How does a small helical protein hold on to a surface where greasy and polar groups sit side by side? That is the problem at this site on hydroxyisourate hydrolase from Sordariomycetes. Its strands expose leucines and prolines alongside histidines and an arginine, and its loops add threonines, a valine and a tyrosine. A binder has to cover the nonpolar parts while offering partners to any polar group it shields from water.

Here is the target: MASPTKAPITCHILDTTVGAPARNVRVRLQLTSDNTTTTSAPQPSNAAAANKHPSGLPIVFESSTDDDGRVRTWLPYSSPDTPGEVPVYSLEDVLGDIKGPSRWTLRFDTGDYFAAQGKETFFPEVTVVFEVREGQHYHVPLLLAPFSYSTYRGS

And here is our starting minibinder, 75 residues long: SSREERLRFLIRLLLRADDAQMVRLILERADPSSYPEIREAIEEAGREGDPERMREIASWADEAVAELARERRAQ

The predicted pose of the binder on its target:
């Protein structure tokens, strides 16, 4: 069997207050800008590079953490505000269509995670904005507590 | 005790660490006076389970402790 293909962007969330993986954390990943909007030639490098799918909807992916606290795969986000529309693009396809650096935003639903445990948190969500370059893999760990967090580009 | 429970939590985090940076971030949360106990717990885990993995974590921990000590001296 061929080895499974790694997603180009992965996450690992550890709950530092209990020393355990943070399971069932919903996560969204959105293309928020690319470099073409910062130059004197403001044309998209492709349809995806205009921050939107050709249908006019934002390019957003969703996932949740597994029992080990990891996000390993992404599905296109299907907005409840646009019933009947199911995006058919993959993260790999979108990244492959972008030339040059692009800016992406992860949103972790940390408020819901702590609320399910009856805990207060300062963070209704944690947002991480980072730059993606062609041909690279990105691992984004999150060391999470109700009133603090740490993140960095992991391996 | 609260101290023992916190140490147990730190060890569980270390056993799940992805890389040296995660180990460093975990150790920044610990009282430096606990580092010898943490180091011993890593070695004990290696004798009971996966020694290659635990040697890797121990190596990252030793590097992190040295790095944090250098940063404190530079203050």
């Amino acid at each position: 069997m061929a080895s499974p293909t790694k997603a180009p962007i992965t996450c690992h969330i550890l709950d530092t207050t209990v020393g355990a993986p943070a399971r069932n954390v919903r996560v969204r990943l959105q293309l928020t800008s690319d470099n073409t909007t910062t130059t004197s030639a403001p044309q998209p490098s492709n349809a995806a590079a205009a921050n939107k799918h050709p249908s006019g909807l934002p390019i957003v992916f969703e996932s949740s953490t597994d029992d080990d606290g990891r996000v390993r795969t992404w599905l296109p986000y299907s907005s409840p505000d646009t019933p009947g529309e199911v995006p058919v693009y993959s993260l790999e396809d979108v990244l492959g269509d972008i030339k040059g650096p692009s800016r992406w935003t992860l949103r972790f639903d940390t408020g819901d995670y702590f609320a399910a445990q009856g805990k207060e948190t300062f963070f209704p969500e944690v947002t991480v904005v980072f730059e993606v370059r062609e041909g690279q893999h990105y691992h984004v760990p999150l060391l999470l507590a109700p009133f603090s967090y740490s993140t960095y580009r992991g391996s | 005790s609260s101290r023992e429970e916190r140490l147990r939590f730190l060890i569980r985090l270390l056993l799940r660490a992805d890389d040296a940076q995660m180990v460093r971030l975990i150790l920044e949360r610990a009282d430096p006076s606990s580092y010898p106990e943490i180091r011993e717990a890593i070695e004990e885990a290696g004798r009971e389970g996966d020694p290659e993995r635990m040697r890797e974590i121990a190596s990252w921990a030793d590097e992190a402790v040295a790095e944090l000590a250098r940063e404190r001296r530079a203050q």

Nothing here is measured in a lab: the structures are predictions, and each outcome is judged by a computed score for the interface.

Let's get our bearings. On the binder's first helix, Phe9, Arg12, Leu13 and Arg16 face the target's stretch from Leu14 to Pro21. A binder loop follows, with Asp18 at the target's histidines and Asp19 near the end of the target chain. The second helix then lays Gln21, Met22, Leu25 and Arg29 over the region around the target's Leu143 and Tyr152. At each step, a script mutates the best design so far, which we call the parent sequence.

## Step 1: I38L

With I38L, the modelled interface improves greatly. The position is on the binder's third helix, and neither isoleucine nor leucine keeps a consistent contact with the target. Elsewhere, binder Met22 gains packing against target Tyr152. Perhaps leucine changes how the helices settle together, but the contacts don't really explain so large an effect. Leu38 goes into the parent sequence.

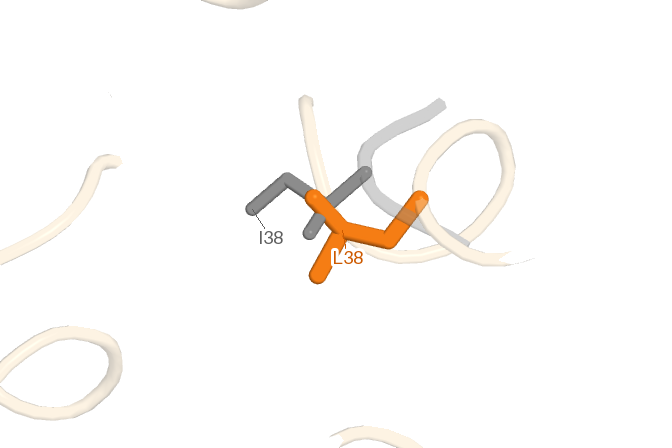
The I38L site has no target residue near enough to draw; in these close-ups the old side chain is gray, the new one orange and target residues blue. Each close-up shows one of several predicted models, with close polar atoms joined by dashes; the description keeps to bonds found in a majority of the models.

## Step 2: I26K+R29H

The double mutant I26K+R29H is predicted to bind far worse. In the parent's second helix, Ile26 only grazes target Leu143, while Arg29 hydrogen bonds to target Ser150. The variant cannot be placed reliably, so we have no new contacts to read. Lysine may bring a charge too near a nonpolar surface, or histidine may fall short of the serine, and we can't separate the two. We keep the parent.

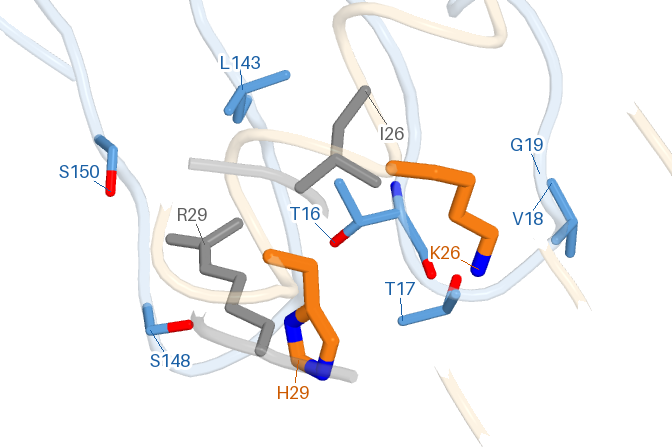
I26K+R29H is overlaid on the parent's pose, with target residues including Thr16, Leu143 and Ser150.

## Step 3: R16Y

Predicted binding is stronger with R16Y. In the parent, this first-helix arginine lies against target Leu14 and Pro21, and its starting salt bridge to target Asp68 is already absent. Tyrosine touches the same leucine and proline, and a flat ring plausibly covers them better than a flexible, charged chain does. Binder Met22 loses its packing on target Tyr152, so that contact appears dispensable. Tyr16 is carried forward with Leu38.

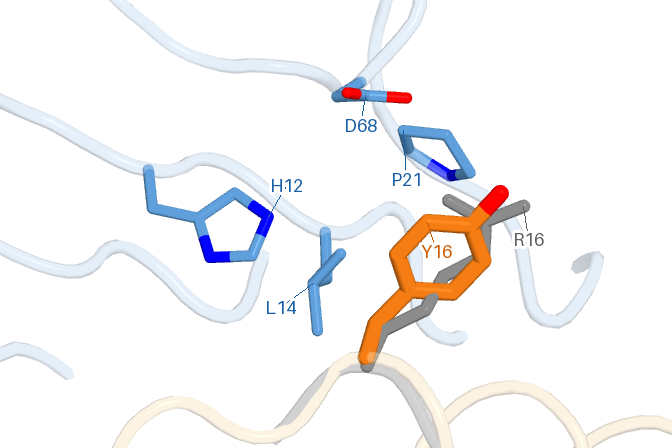
R16Y is shown with target His12, Leu14, Pro21 and Asp68.

## Step 4: L13I

L13I leaves predicted binding about the same. From the first helix, leucine rests on target Leu14, Thr16 and Gly19, and isoleucine keeps the threonine and glycine but loses the leucine. The position seems to tolerate a differently branched hydrocarbon of equal size. With no gain, Leu13 stays.

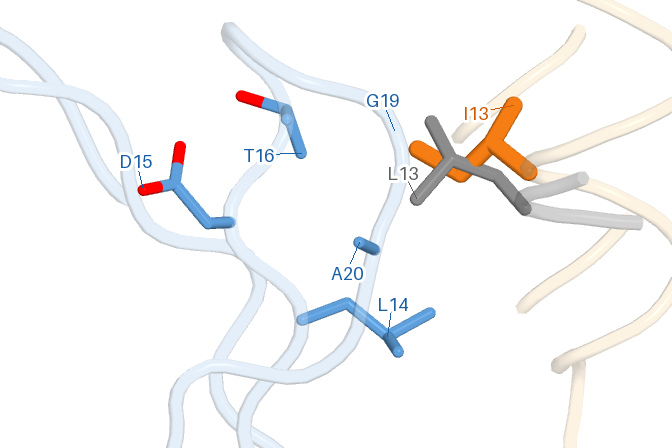
L13I appears beside target Leu14, Asp15, Thr16, Gly19 and Ala20.

## Step 5: D18Q

The predicted effect of D18Q is strongly negative. Look at what this loop aspartate does in the parent: it sits against target His12, hydrogen bonds to His12 and His139, and forms a salt bridge with target Arg70. With glutamine, no trustworthy binding arrangement emerges. An amide can still hydrogen bond, so the likely trouble is the missing charge, the extra length, or both. We retain Asp18.

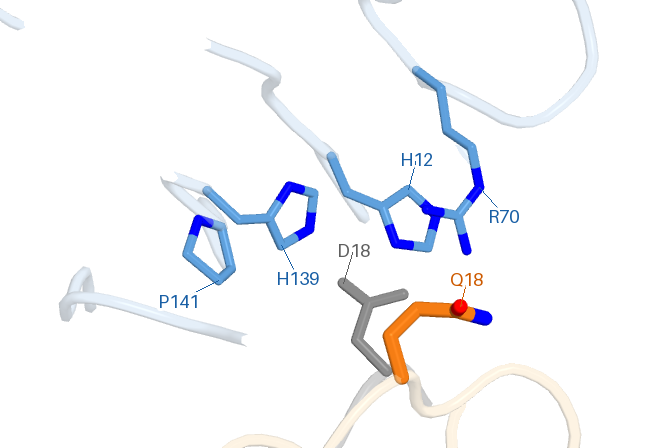
D18Q is overlaid on the parent's pose, near target His12, Arg70, His139 and Pro141.

## Step 6: L25V

The L25V variant is inferior by the score. Both side chains reach from the second helix to target Leu143 and Tyr152. Nearby, binder Asp19 gains a hydrogen bond to target Ser155 but stops packing against Tyr152. Valine is shorter and less comfortable in a helix, so it may fill this space less well despite having the same neighbours. The parent is unchanged.

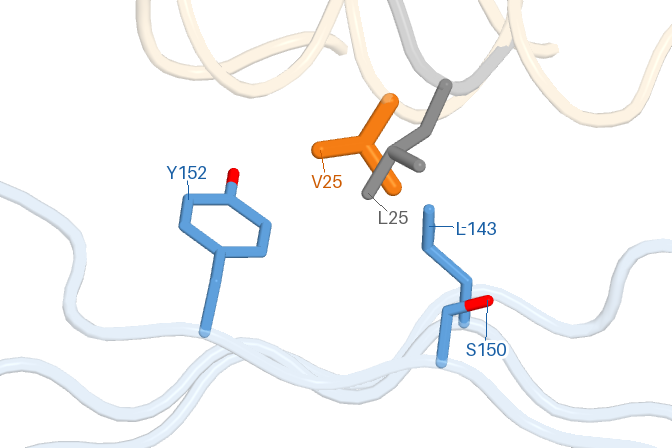
L25V is drawn with target Leu143, Ser150 and Tyr152.

## Step 7: L13D+Y16R

Under L13D+Y16R, the modelled interface deteriorates sharply. The parent's Leu13 and Tyr16 both cover target Leu14 and its surroundings, whereas the variant's placement is uncertain. Y16R undoes the gain of step 3, but earlier designs dock with arginine there. That casts suspicion on the aspartate, which would put a charge against a nonpolar patch, although it is not tested alone. Neither mutation is kept.

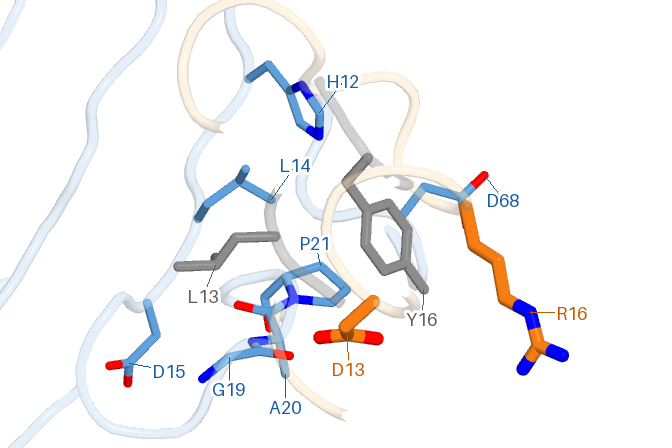
L13D+Y16R is overlaid on the parent's pose, with target residues including Leu14, Gly19 and Pro21.

## Step 8: D19G

D19G makes predicted binding much weaker. In the binder's loop, Asp19 lies against target Tyr152 and hydrogen bonds both to it and to the backbone of target Ser155. The glycine variant finds no convincing position on the target. Removing the side chain probably costs those interactions, and it may also loosen the loop that presents Asp18. The aspartate remains.

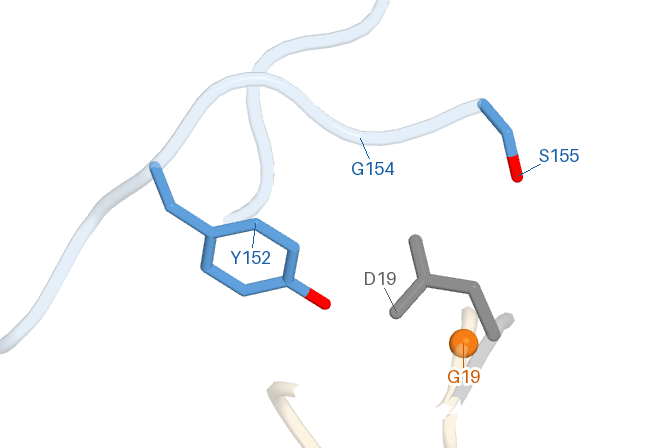
D19G is shown with target Tyr152, Gly154 and Ser155.

## Step 9: M22Y

With M22Y, the design is predicted to bind worse. This second-helix methionine nestles against target Pro141 and Leu143. Tyrosine keeps Leu143 and the backbone hydrogen bond to target Tyr152, but exchanges Pro141 for target Leu14. A rigid ring presumably follows this surface less closely than a flexible methionine. We stay with Met22.

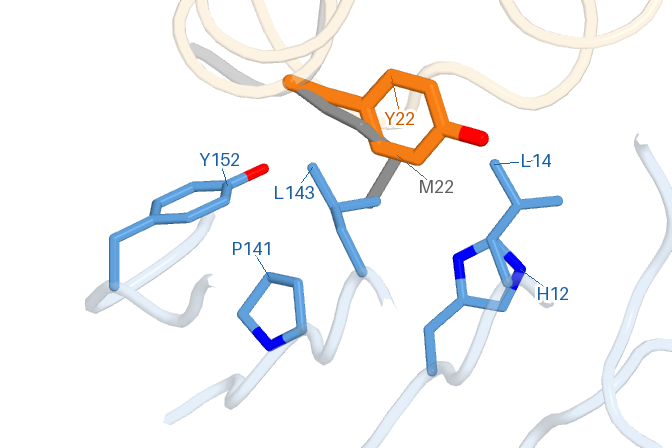
M22Y sits among target His12, Leu14, Pro141, Leu143 and Tyr152.

## Step 10: M22S

At the same position, M22S is far inferior by the score. The prediction no longer settles on a bound arrangement. Serine is small and polar, and would probably leave target Pro141 and Leu143 uncovered. Taken with the tyrosine result, this suggests that the position needs nonpolar bulk of a suitable shape. Again the parent stands.

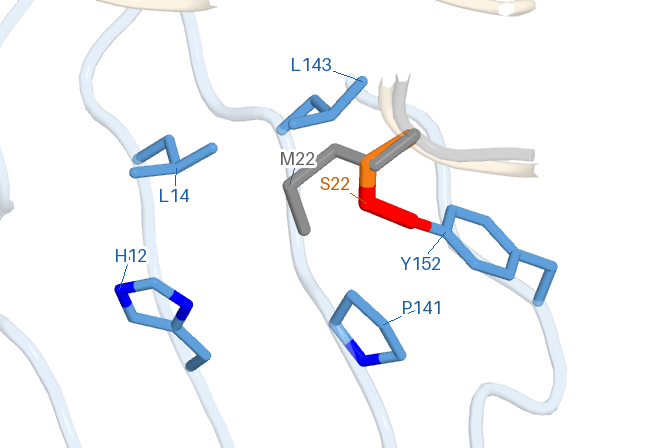
M22S is drawn with target His12, Leu14, Pro141, Leu143 and Tyr152.

## Step 11: D18I+Q21M

D18I+Q21M has a large negative predicted effect. In the binder's loop, isoleucine touches target His12 and Pro141, but the hydrogen bonds to the histidines and the salt bridge to target Arg70 are gone. On the second helix, methionine leans on target Tyr152, as glutamine does in the parent. Given step 5, losing the aspartate is the likelier cause, though Q21M may contribute. Both are discarded.

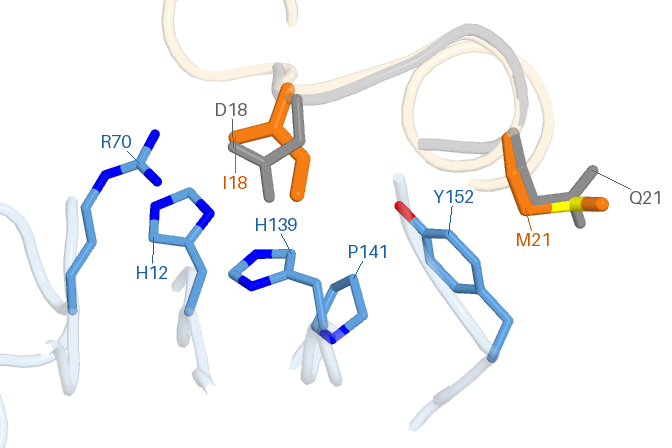
D18I+Q21M appears with target His12, Arg70, His139, Pro141 and Tyr152.

## Step 12: D19E

Next comes D19E, and predicted binding is much weaker. Glutamate gives up the aspartate's contacts with target Tyr152 and Ser155 and hydrogen bonds to target His139 instead. Binder Asp18, meanwhile, loses its own bond to His139 and its packing on target His12.

New contacts, from binder Tyr16 to target Ala20 and from binder Met22 to target His12, don't make up the difference. The charge is unchanged, so one extra methylene seems enough to disturb both loop positions. We keep Asp19.

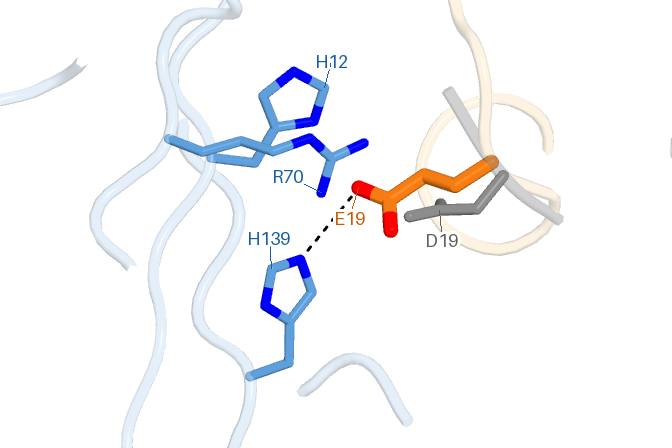
D19E is shown with the parent binder overlaid on the new pose, beside target His12, Arg70 and His139.

## Step 13: R12W+Y16R

The modelled interface deteriorates badly with R12W+Y16R. In the parent's first helix, Arg12 hydrogen bonds to the backbone of target Val18 and Gly19, and Tyr16 covers target Leu14 and Pro21. The variant gives no dependable complex to inspect. Tryptophan is unlikely to reproduce arginine's bonds, but the favorable tyrosine is removed too, so we can't assign the whole loss to either. Neither is carried forward.

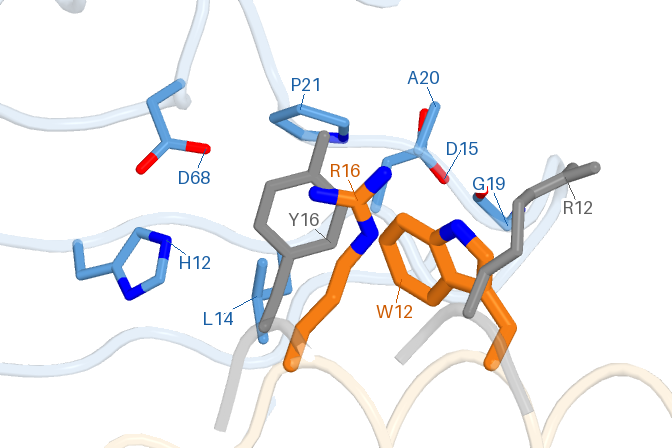
R12W+Y16R is drawn with target residues including Leu14, Gly19, Pro21 and Asp68.

## Step 14: F9Y+L25V

The F9Y+L25V variant is predicted to bind far worse. On the first helix, tyrosine keeps phenylalanine's contacts with target Thr17 and Val18 but loses Gly19. Binder Val25 still meets target Leu143 and Tyr152. Binder Asp19 again gains a bond to target Ser155, and this time loses its hydrogen bond to Tyr152 as well as its packing there. L25V alone costs less, which suggests that F9Y adds a penalty in this combination. The parent sequence holds.

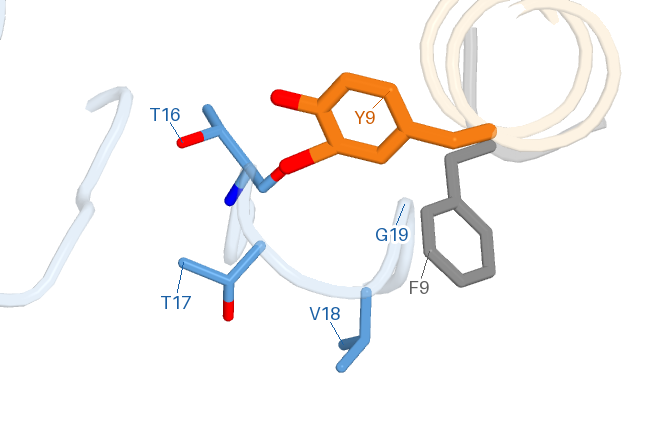
F9Y is shown beside target Thr16, Thr17, Val18 and Gly19.

## Step 15: L13H

For L13H, the predicted effect is negative. Histidine reaches target Leu14, Thr16 and Gly19, just as leucine does, and binder Tyr16 even adds a contact with target Ala20. The contacts alone therefore don't explain the loss. Burying a polar ring may be the cost, which would fit the tolerance for isoleucine. Leu13 is retained.

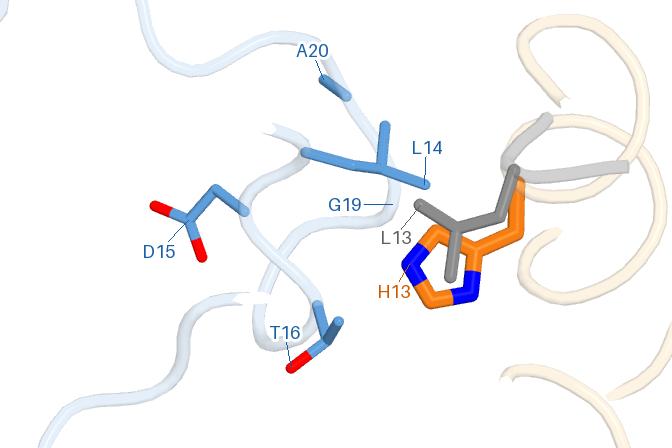
L13H appears with target Leu14, Asp15, Thr16, Gly19 and Ala20.

## Step 16: F9I+A66E

F9I+A66E is superior by the score. Where binder Phe9 touches target Thr17, Val18 and Gly19, isoleucine touches only Val18. Position 66, on the binder's fourth helix, has no lasting target contact before or after. Isoleucine might fit the valine more neatly, or glutamate might help the binder's own fold, but the contacts don't account for the gain and neither mutation is tested alone. Both enter the parent sequence.

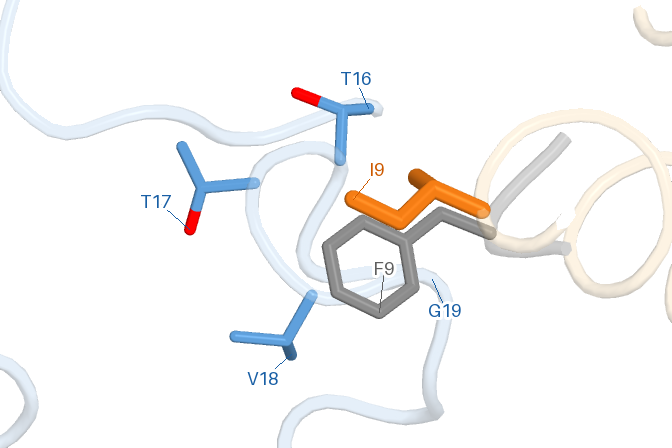
F9I is drawn with target Thr16, Thr17, Val18 and Gly19.

## Step 17: D19F

Predicted binding is far weaker with D19F. The binder can no longer be positioned with confidence. Phenylalanine might in principle stack on target Tyr152, but its side chain cannot replace the aspartate's hydrogen bonds to that tyrosine and the Ser155 backbone, and it may crowd the loop. The mutation is dropped.

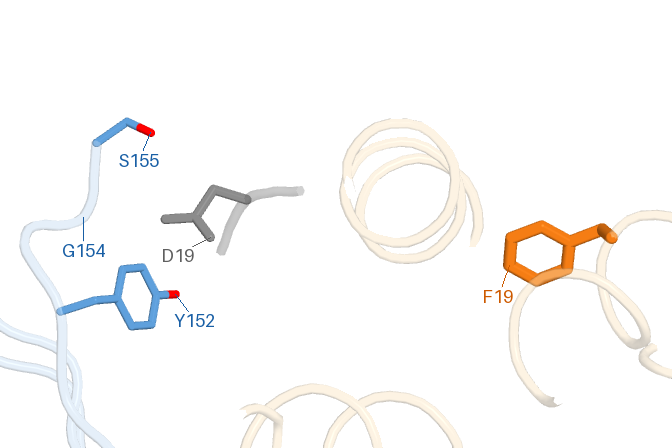
D19F is overlaid on the parent's pose, near target Tyr152, Gly154 and Ser155.

## What the predictions favor

The best design overall carries F9I+R16Y+I38L+A66E. Its interface is modelled with confidence, and it is predicted to bind far better than the starting design.

Here is its sequence: SSREERLRILIRLLLYADDAQMVRLILERADPSSYPELREAIEEAGREGDPERMREIASWADEAVEELARERRAQ

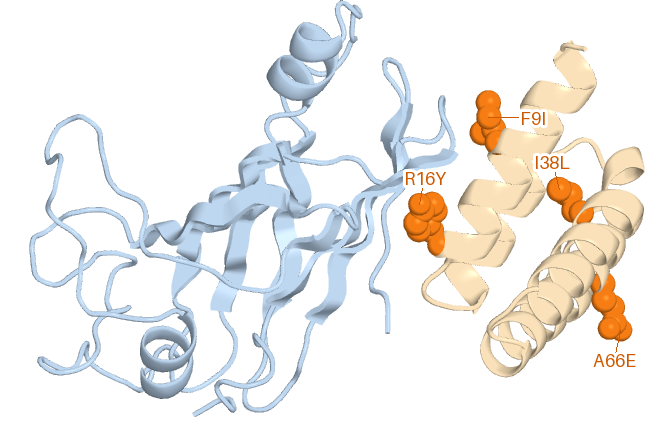
The whole final complex has the target in pale blue, the binder in pale orange, and the side chains that differ from the start as orange spheres.

So what does this target want? The predictions most clearly favor a pair of aspartates in the binder's loop: Asp18 for target His12, His139 and Arg70, and Asp19 for target Tyr152 and Ser155. Length appears to matter as well as charge, since even glutamate at position 19 fares badly.

Around that loop, they favor well-fitted nonpolar surfaces. On the binder's first helix, that means leucine or isoleucine at 13, and tyrosine at 16 over target Leu14 and Pro21. On the second, it means Met22 and Leu25 over target Leu143. Binder Arg12 and Arg29 are reasonable to keep, though they are only ever changed in double mutants. Ile9 and Glu66 are favored as a pair, and Leu38 shows that a position away from the target can matter greatly.

What the predictions disfavor is replacing either loop aspartate, putting polar side chains at binder positions 13 or 22, swapping Met22 for a rigid tyrosine ring, or shortening Leu25 to valine.